# Editing a nanobody against an EF-hand protein

The target, an EF-hand domain-containing protein from Didymodactylos carnosus: MGVSGEVSQSEMLEINRSFREFDQDKNGYITRDEVKECLKKANVRALDAIVDHTLKEMDHSGDGRVSYAEYLKFMTAVYLGEHSDLKRQ

The starting nanobody: QVQLQESGGGLVQAGGSLRLSCAASGSIFRIRSMGWYRQAPGKEREQVAGIGRGGSTYYADSVKGRFTISRDNDTVYLQMNSLKPEDTAVYYCAAEATIPPFPGLKQIYWGQGTQVTVSS

Predicted structure:
């Protein structure tokens, strides 16, 4: 529902920044290895199943990597869901 | 990792004021809630105040009416007025962070702490 809410300009900048951090090769795509490397550098331990499941949800084209358009669509939905959670606080 | 940079601690006479600030940074992280904890020697760490991204606040009963928490994006402030000797403690900034593609990856990050000493 595009009318029920939209990400803010600051949230869009956050999404773009995180994509740039994951896309280490700057080729416009995020791979599993790039995500795992970023999490390792951030000292975050994550189960492979969680990482793999999330990347599979983003990868609508099924080519084993996540484009910026796919990332943006997924992250927009995440941030809009967070808006609903914040209302309960 | 999320890095928390605290400032504003020090020595102050009873009845005085201090303002603490803490900036959080981390390129792939989204900072959700932020707050302040304190720990006096020989005591357990306690939450003093907290603030969510939506602006909701929490205060310990011992500081209500004297302390005010506020937030500007990923920087949190604690205005401490009418300070008492029993407010003497190390104050820690804390932030709850997620990595939005992976919402189950929640972490709490802590600053190194800043000493607040209230003399009588």
């Amino acid at each position: 529902m595009g009318v029920s809410g939209e990400v803010s300009q600051s949230e869009m900048l956050e999404i773009n920044r995180s994509f740039r951090e994951f896309d280490q090769d700057k080729n416009g795509y995020i791979t599993r290895d790039e995500v795992k490397e970023c999490l390792k550098k951030a000292n975050v331990r994550a189960l492979d199943a969680i990482v793999d499941h999330t990347l599979k949800e983003m990868d609508h084209s099924g080519d084993g990597r996540v484009s910026y358009a796919e990332y943006l669509k997924f992250m927009t939905a995440v941030y809009l869901g967070e808006h609903s959670d914040l209302k309960r606080q | 990792q999320v890095q928390l940079q605290e400032s504003g601690g020090g020595l102050v006479q009873a009845g005085g004021s201090l303002r603490l600030s803490c900036a959080a940074s981390g390129s792939i992280f989204r900072i959700r809630s932020m707050g302040w904890y304190r720990q006096a020697p020989g005591k357990e760490r306690e939450q003093v105040a907290g603030i969510g991204r939506g602006g909701s606040t929490y205060y310990a009963d011992s500081v209500k009416g004297r302390f005010t928490i506020s937030r500007d994006n990923d920087t949190v402030y604690l205005q401490m007025n009418s300070l008492k000797p029993e407010d003497t403690a190390v104050y820690y900034c804390a932030a709850e962070a997620t990595i939005p593609p992976f919402p189950g990856l929640k972490q709490i990050y802590w600053g190194q702490g800043t000493q607040v000493t209230v003399s009588s």

The site is mostly helical. It combines a largely hydrophobic surface (target F22, V35, L39, V51, T54, M58, Y71 and M75), an acidic patch (E11, E14 and E82) and a loop around V44. The nanobody initially meets the hydrophobic surface mainly with CDR3, and the acidic patch with R30 and R32 of CDR1. Numbering is sequential along each chain and follows no antibody scheme.

All structures and binding effects here are computed, and only experiments could confirm them. Each variant is compared with the current lead, which is at first the starting nanobody.

## CDR1 and CDR3 across the site

Q: What happens when R30V in CDR1 is combined with F102Y and L105Q in CDR3?

A: Predicted affinity decreases sharply, and the edits are dropped. In the starting design, R30 forms salt bridges with target E11, E14 and E82, F102 rests against target V35, V51 and T54, and L105 meets target A46. The variant removes a charge and makes hydrophobic positions more polar, but it has no reliable modelled complex, and no single edit can be blamed.

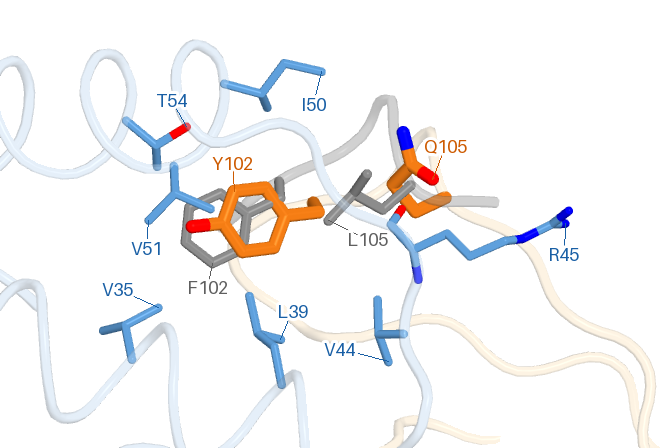
F102Y and L105Q near target V35, V44, V51 and T54, with old side chains gray, new ones orange and target residues blue. Throughout, dashed lines are the polar contacts of just the one model drawn; some don't hold up in repeat predictions, and the text doesn't count them.

Q: What does L105I do by itself in CDR3?

A: It is predicted to be advantageous, and this variant becomes the current lead. The side chain trades its contact with target A46 for one with V44, while binder P103 gains packing against target I50. Isoleucine is still hydrophobic but branches nearer the backbone, which may fit this target loop better.

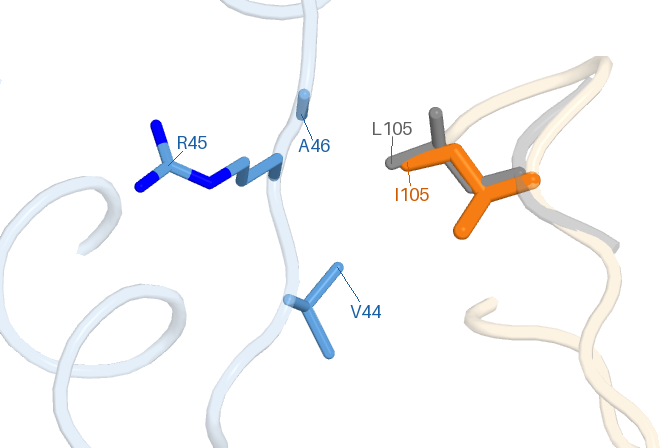
L105I beside target V44, R45 and A46.

Q: How does CDR1 respond to F29V with R30H?

A: The pair is predicted to be very damaging and is not kept. In the current lead, F29 lies against target A42 and V44, while R30 pairs with the acidic patch. Valine is smaller than phenylalanine and histidine is mostly uncharged, so both interactions could suffer, though the variant cannot be placed with confidence.

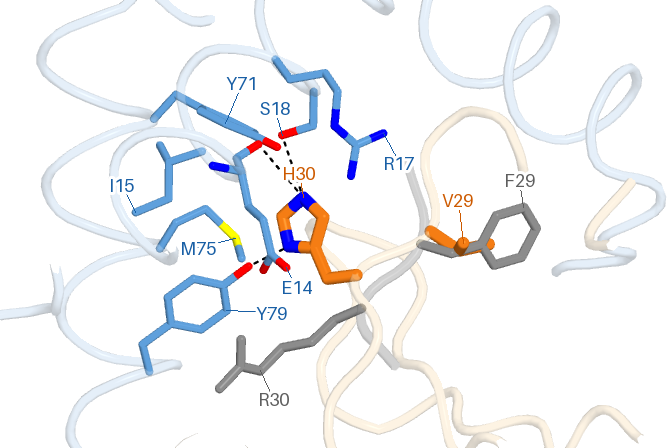
R30H and F29V, shown with target E14, R17, S18 and Y79.

Q: And R30H alone?

A: Predicted affinity again decreases steeply, so R30 stays. Besides its salt bridges, the arginine leans on target Y79 and E82, whereas no dependable binding arrangement emerges for histidine. With these neighbouring residues, a shorter and largely neutral side chain seems unable to replace it.

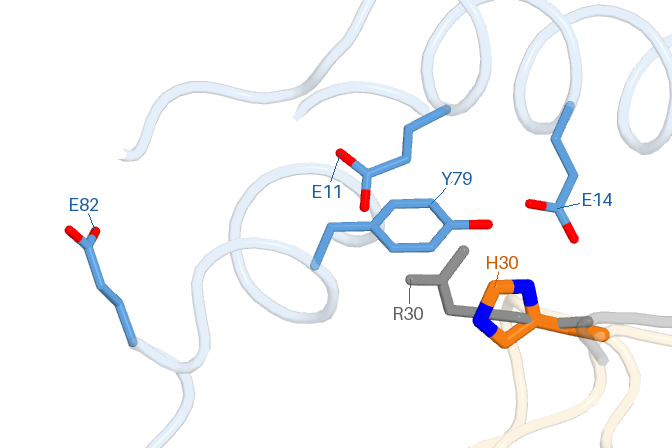
R30H among target E11, E14, Y79 and E82.

Q: What follows from I28F in CDR1 together with P100R in CDR3?

A: A large decrease in predicted affinity follows, and the current lead stands. Binder I28 normally touches target E21, F22 and C38, and P100 sits against target M75 and Y79. A bulky ring might crowd the first spot, and a charge may be costly to bury in the second, but there is no trustworthy structure to tell these apart.

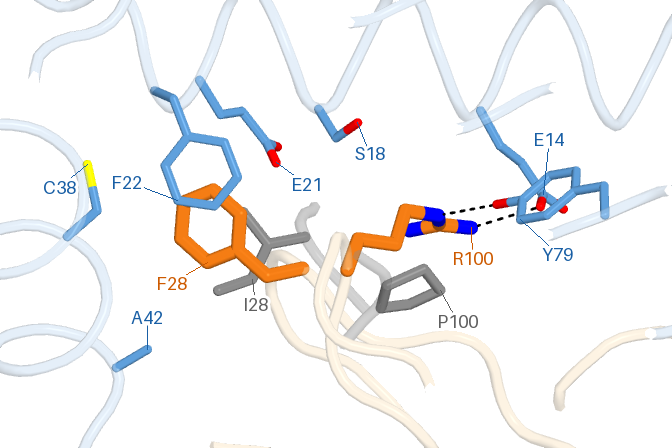
I28F and P100R with target E21, F22, C38 and Y79.

Q: How does F102Y fare on its own?

A: It is predicted to be severely damaging, and F102 is retained. The phenylalanine is surrounded by target F22, V35, V51 and T54. Tyrosine adds only a hydroxyl, yet the binder's placement becomes uncertain. This mostly nonpolar pocket plausibly lacks the room or a well-placed hydrogen-bond partner for that group.

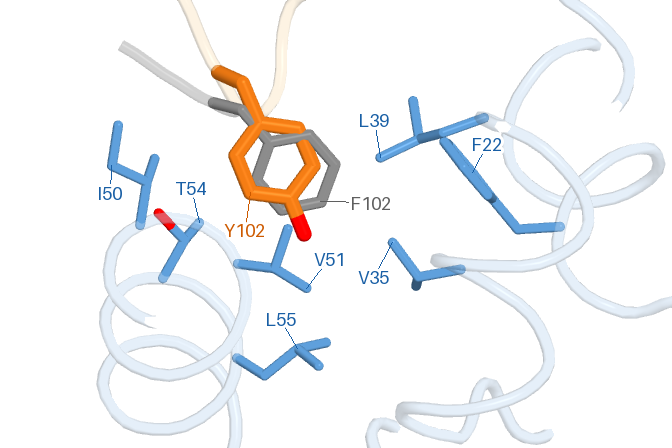
F102Y amid target F22, V35, V51 and T54.

## Around the acidic patch

Q: What if F29V, R30H and R32L are made together in CDR1?

A: Predicted affinity decreases, so the current lead is unchanged. H30 replaces the arginine's salt bridges with hydrogen bonds to target E14, Y79 and E82. L32 still touches target E82 but cannot pair with its charge. V29 gives up target A42 and V44, and binder S27 and P100 lose some packing, although P101, F102 and P103 gain some. The setback is smaller than with F29V and R30H alone, suggesting that L32 helps accommodate the histidine.

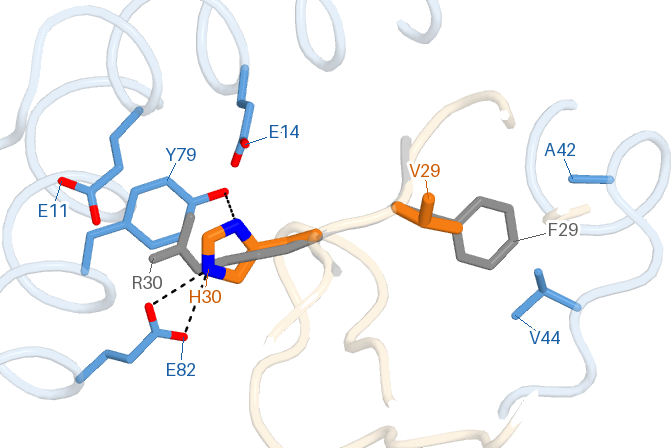
R30H and F29V with target E14, A42, V44, Y79 and E82.

Q: What if R30H and R32L are joined by P100I in CDR3?

A: Predicted affinity increases, and all three edits enter the current lead. H30 hydrogen-bonds to target E14 and E82 and rests against Y79. L32 only grazes target E82, which now forms a salt bridge with binder R53 of CDR2. I100 keeps the proline's contact with target M75 and reaches S18 in place of Y79.

Elsewhere, binder P101 and F102 gain packing, while I28, F29 and P103 lose some. Since R30H fared poorly alone, the benefit appears to depend on the combination.

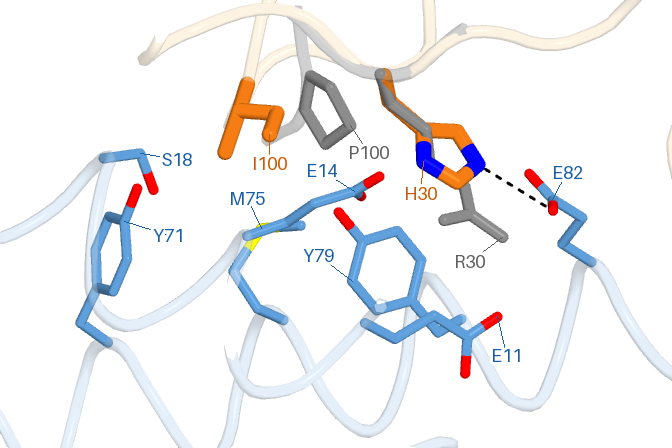
R30H and P100I with target E14, S18, M75, Y79 and E82.

Q: In this setting, what does the reversal H30R do?

A: It is predicted to be highly damaging, so H30 stays. Arginine recovers its salt bridges to target E11, E14 and E82, but the histidine's hydrogen bonds go, as does the bridge from binder R53 to target E82. The arginines may compete for that glutamate. The preference at position 30 has flipped with its surroundings, so charge matching alone is a poor guide.

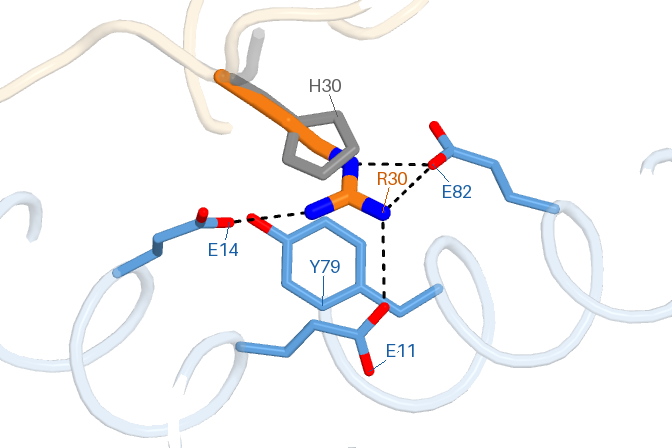
H30R facing target E11, E14, Y79 and E82.

Q: How do the CDR1 edits F29V and L32M work out together?

A: They are predicted to be advantageous, and both are carried forward. V29 gives up the phenylalanine's contact with target V44 and only brushes E14. M32 settles against target E82, which leucine scarcely reached, and binder R53 gains packing with target L86. Methionine's longer, flexible chain may suit this edge of the site, although neither edit is tested alone.

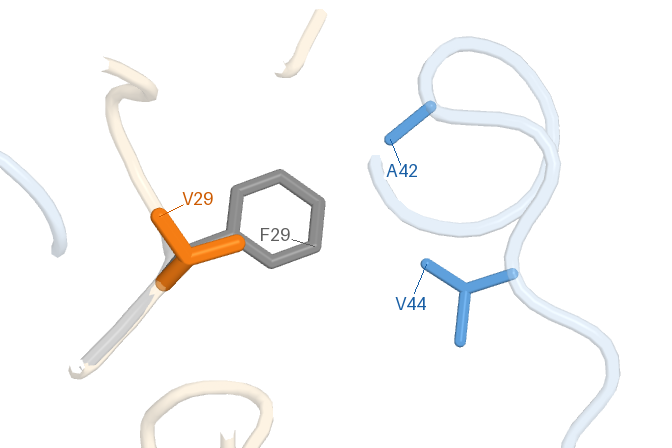
F29V shown with target A42 and V44.

## CDR3 and the hydrophobic surface

Q: What is the effect of F102L in CDR3?

A: Predicted affinity decreases, and the edit is set aside. Leucine keeps target L39, V51 and T54 but no longer reaches V35. Its neighbour P101 also loses target Y71 and M75, while the contacts of binder I28 shift. The larger ring probably both fills the pocket and helps seat the loop.

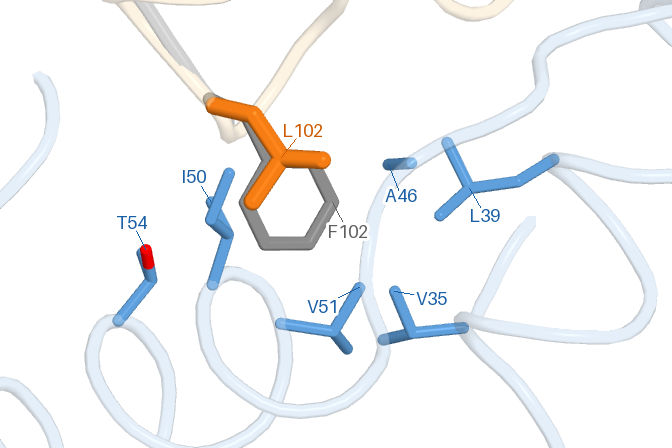
F102L among target V35, L39, V51 and T54.

Q: What comes of G26Q in CDR1 with P101L and F102W in CDR3?

A: The set is predicted to be strongly damaging and is discarded. The nanobody adopts a different pose. W102 hydrogen-bonds to target T54 and reaches F22, M58 and Y71, which binder P101 used to cover, while L101 moves toward target E14, S18 and Y79. Q26 finds no lasting partner where glycine had skimmed target R17. The new contacts apparently do not make up for the original fit.

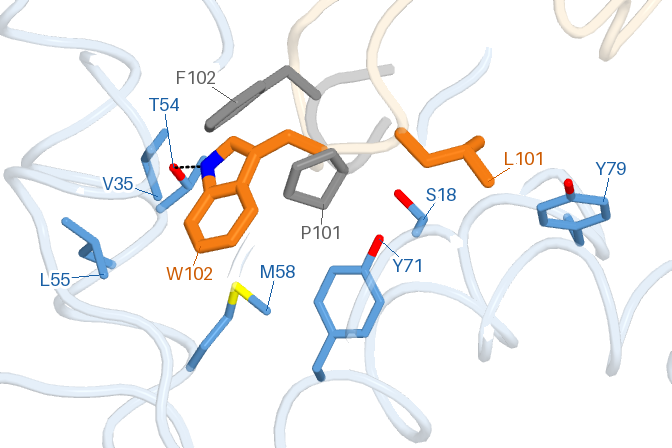
F102W and P101L with target S18, T54, M58, Y71 and Y79.

Q: How about the consecutive edits I100L, P101I and F102W?

A: Predicted affinity decreases greatly, leaving the current lead in place. There, I100 meets target E14, S18 and M75, and P101 nestles among target F22, M58, Y71 and M75. The replacements are all hydrophobic, yet no convincing complex is modelled. Side-chain shape and proline's rigidity may matter as much as hydrophobicity.

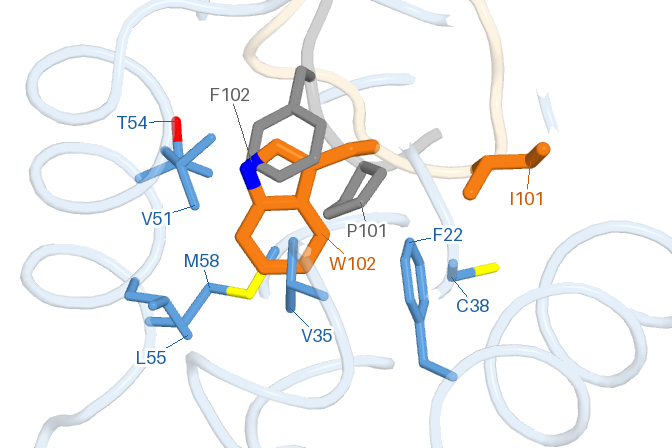
F102W and P101I near target F22, V35, T54 and M58.

Q: Where do I100V, F102I and I105Y take CDR3?

A: They are predicted to be very damaging, and none is kept. The edits shrink I100 and F102, which reach target M75 and V35 respectively, and enlarge I105, which now lies against target I50. Underfilling the hydrophobic surface is a possible cause, but the variant's position is too uncertain to show it.

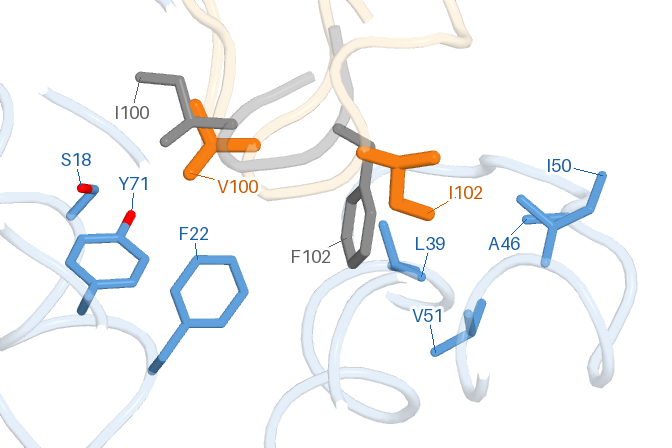
I100V and F102I with target S18, F22, L39, V51 and Y71.

## The flanking positions and the centre

Q: What happens with R53W in CDR2 plus F102L and P103G in CDR3?

A: There is a steep decrease in predicted affinity, and the current lead holds. Tryptophan cannot reproduce the salt bridge from R53 to target E82, and glycine removes the proline ring that touches target V78. No reliable pose is found. The loss exceeds that of F102L alone, suggesting a further cost from one or both of the other edits.

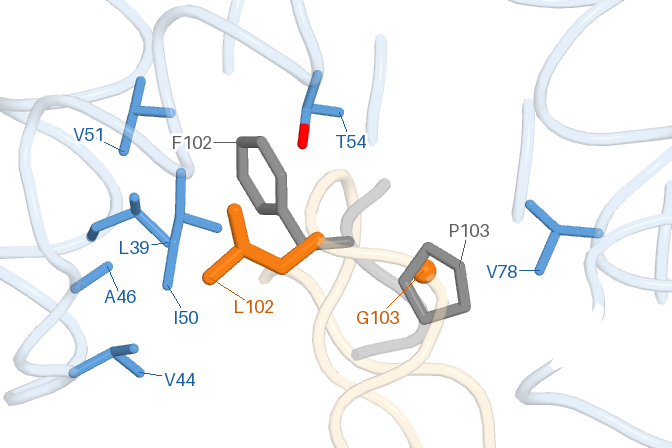
F102L and P103G with target L39, V51, T54 and V78.

Q: What does restoring the original CDR1 residues through V29F and H30R do?

A: It is predicted to be severely damaging, so V29 and H30 remain. F29 regains target A42 and V44, and R30 regains its salt bridges to the acidic patch. However, binder M32 loses target E82, and binder R53 loses both E82 and L86. The result resembles H30R alone, so it says little about F29.

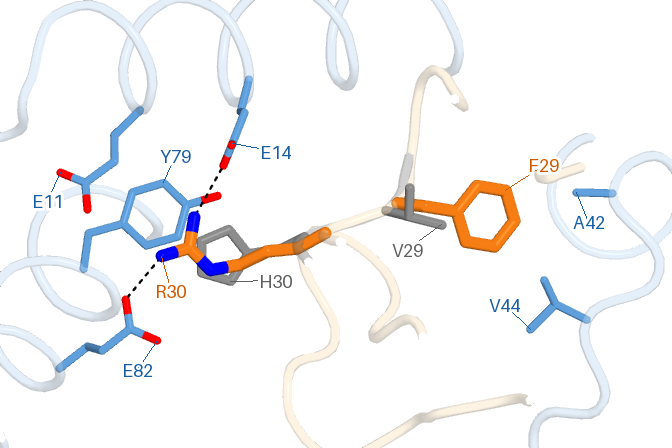
H30R and V29F with target E11, E14, A42, V44 and E82.

Q: And H30R alongside the CDR3 edits I105L and Q107L?

A: Predicted affinity decreases sharply, and the variant is dropped. R30 again replaces the histidine's hydrogen bonds with salt bridges. L105 leaves target I50 and only skims V44 and A46, while L107 lies against target V44, which glutamine hardly touched. The R53 salt bridge is not lost here, so competition for target E82 cannot account for every H30R result. The contacts do not readily explain so large a loss.

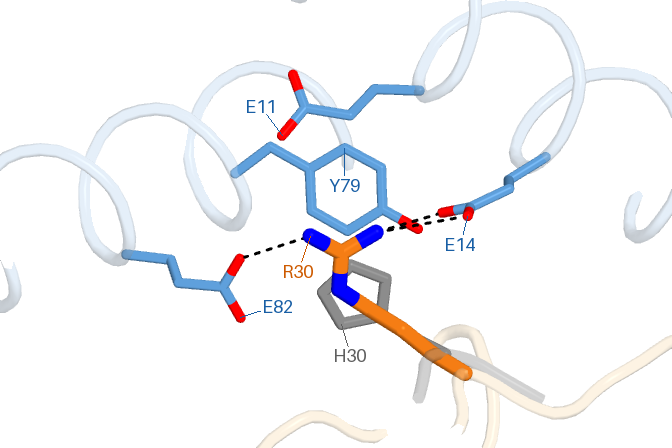
H30R beside target E11, E14, Y79 and E82.

Q: How does the design respond to I28T in CDR1 with I99Y and P101F in CDR3?

A: These edits are predicted to be highly damaging and are not adopted. In the current lead, I28 covers target S18, E21 and F22, I99 meets target V44, and P101 fits against the hydrophobic surface. Threonine offers less nonpolar area, and the new rings may be too bulky, although no dependable structure is available to confirm either idea.

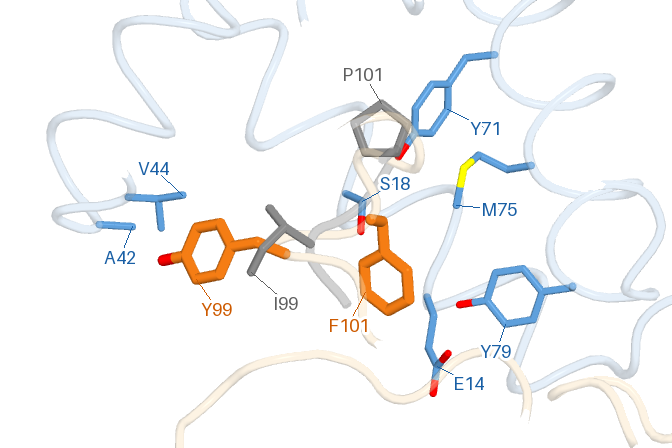
P101F and I99Y with target A42, V44, Y71 and M75.

Q: What results from G54S in CDR2 with F102V in CDR3?

A: Predicted affinity decreases by a wide margin, and the current lead is kept. S54 makes no stable contact where glycine had brushed target L86. V102 retains target T54 but loses V35, L39 and V51, and binder P101 again loses target Y71 and M75. This looks like a stronger form of the underfilling inferred for F102L, though G54S may contribute.

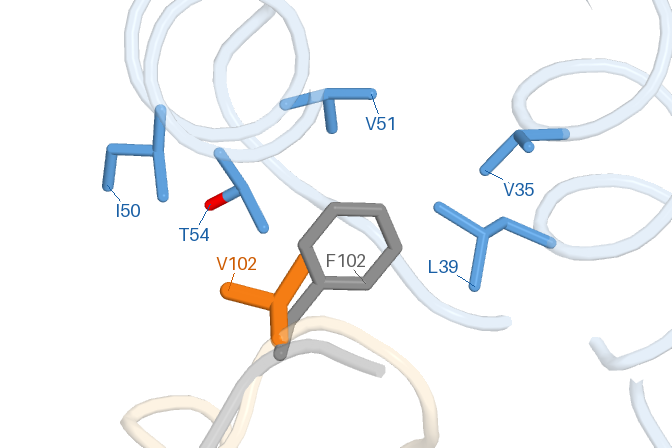
F102V among target V35, L39, V51 and T54.

## The whole interface

The best design carries F29V, R30H, R32M, P100I and L105I. Its predicted affinity is far higher than that of the starting nanobody, and its interface is modelled with confidence.

Its sequence: QVQLQESGGGLVQAGGSLRLSCAASGSIVHIMSMGWYRQAPGKEREQVAGIGRGGSTYYADSVKGRFTISRDNDTVYLQMNSLKPEDTAVYYCAAEATIIPFPGIKQIYWGQGTQVTVSS

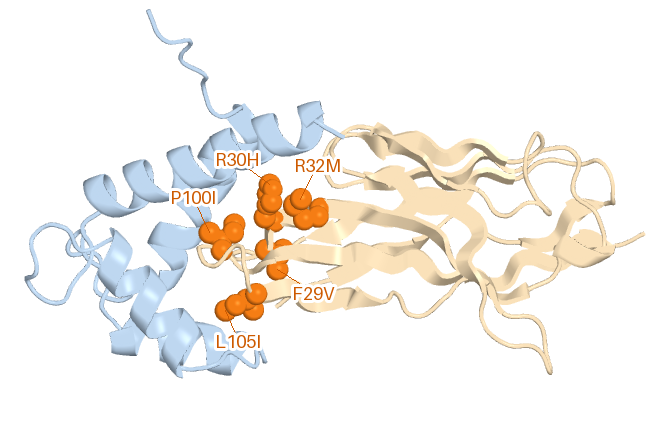
The final complex, with the target pale blue, the binder pale orange and the side chains that differ from the start as orange spheres.

On the target's hydrophobic surface, the predictions favor a closely fitted, nonpolar CDR3. Binder F102 fills the pocket formed by target V35, L39, V51 and T54, and the compact P101 meets target F22, M58, Y71 and M75. Around them, binder I28, I99, I100, P103 and I105 supply aliphatic packing, with isoleucine preferred to leucine at 105.

At the acidic patch, the predictions favor a combination: H30 hydrogen-bonding to target E14 and E82, an uncharged M32 against E82, and R53 supplying the salt bridge. Histidine is favored only alongside the edits at binder positions 32 and 100. Position 29 can be small in that setting.

The predictions argue against making binder position 102 smaller or more polar, and against restoring R30 once its surroundings have changed. Tryptophan at 102, bulkier residues at 101 and arginine at 100 also look unfavorable, though each appears only together with other edits.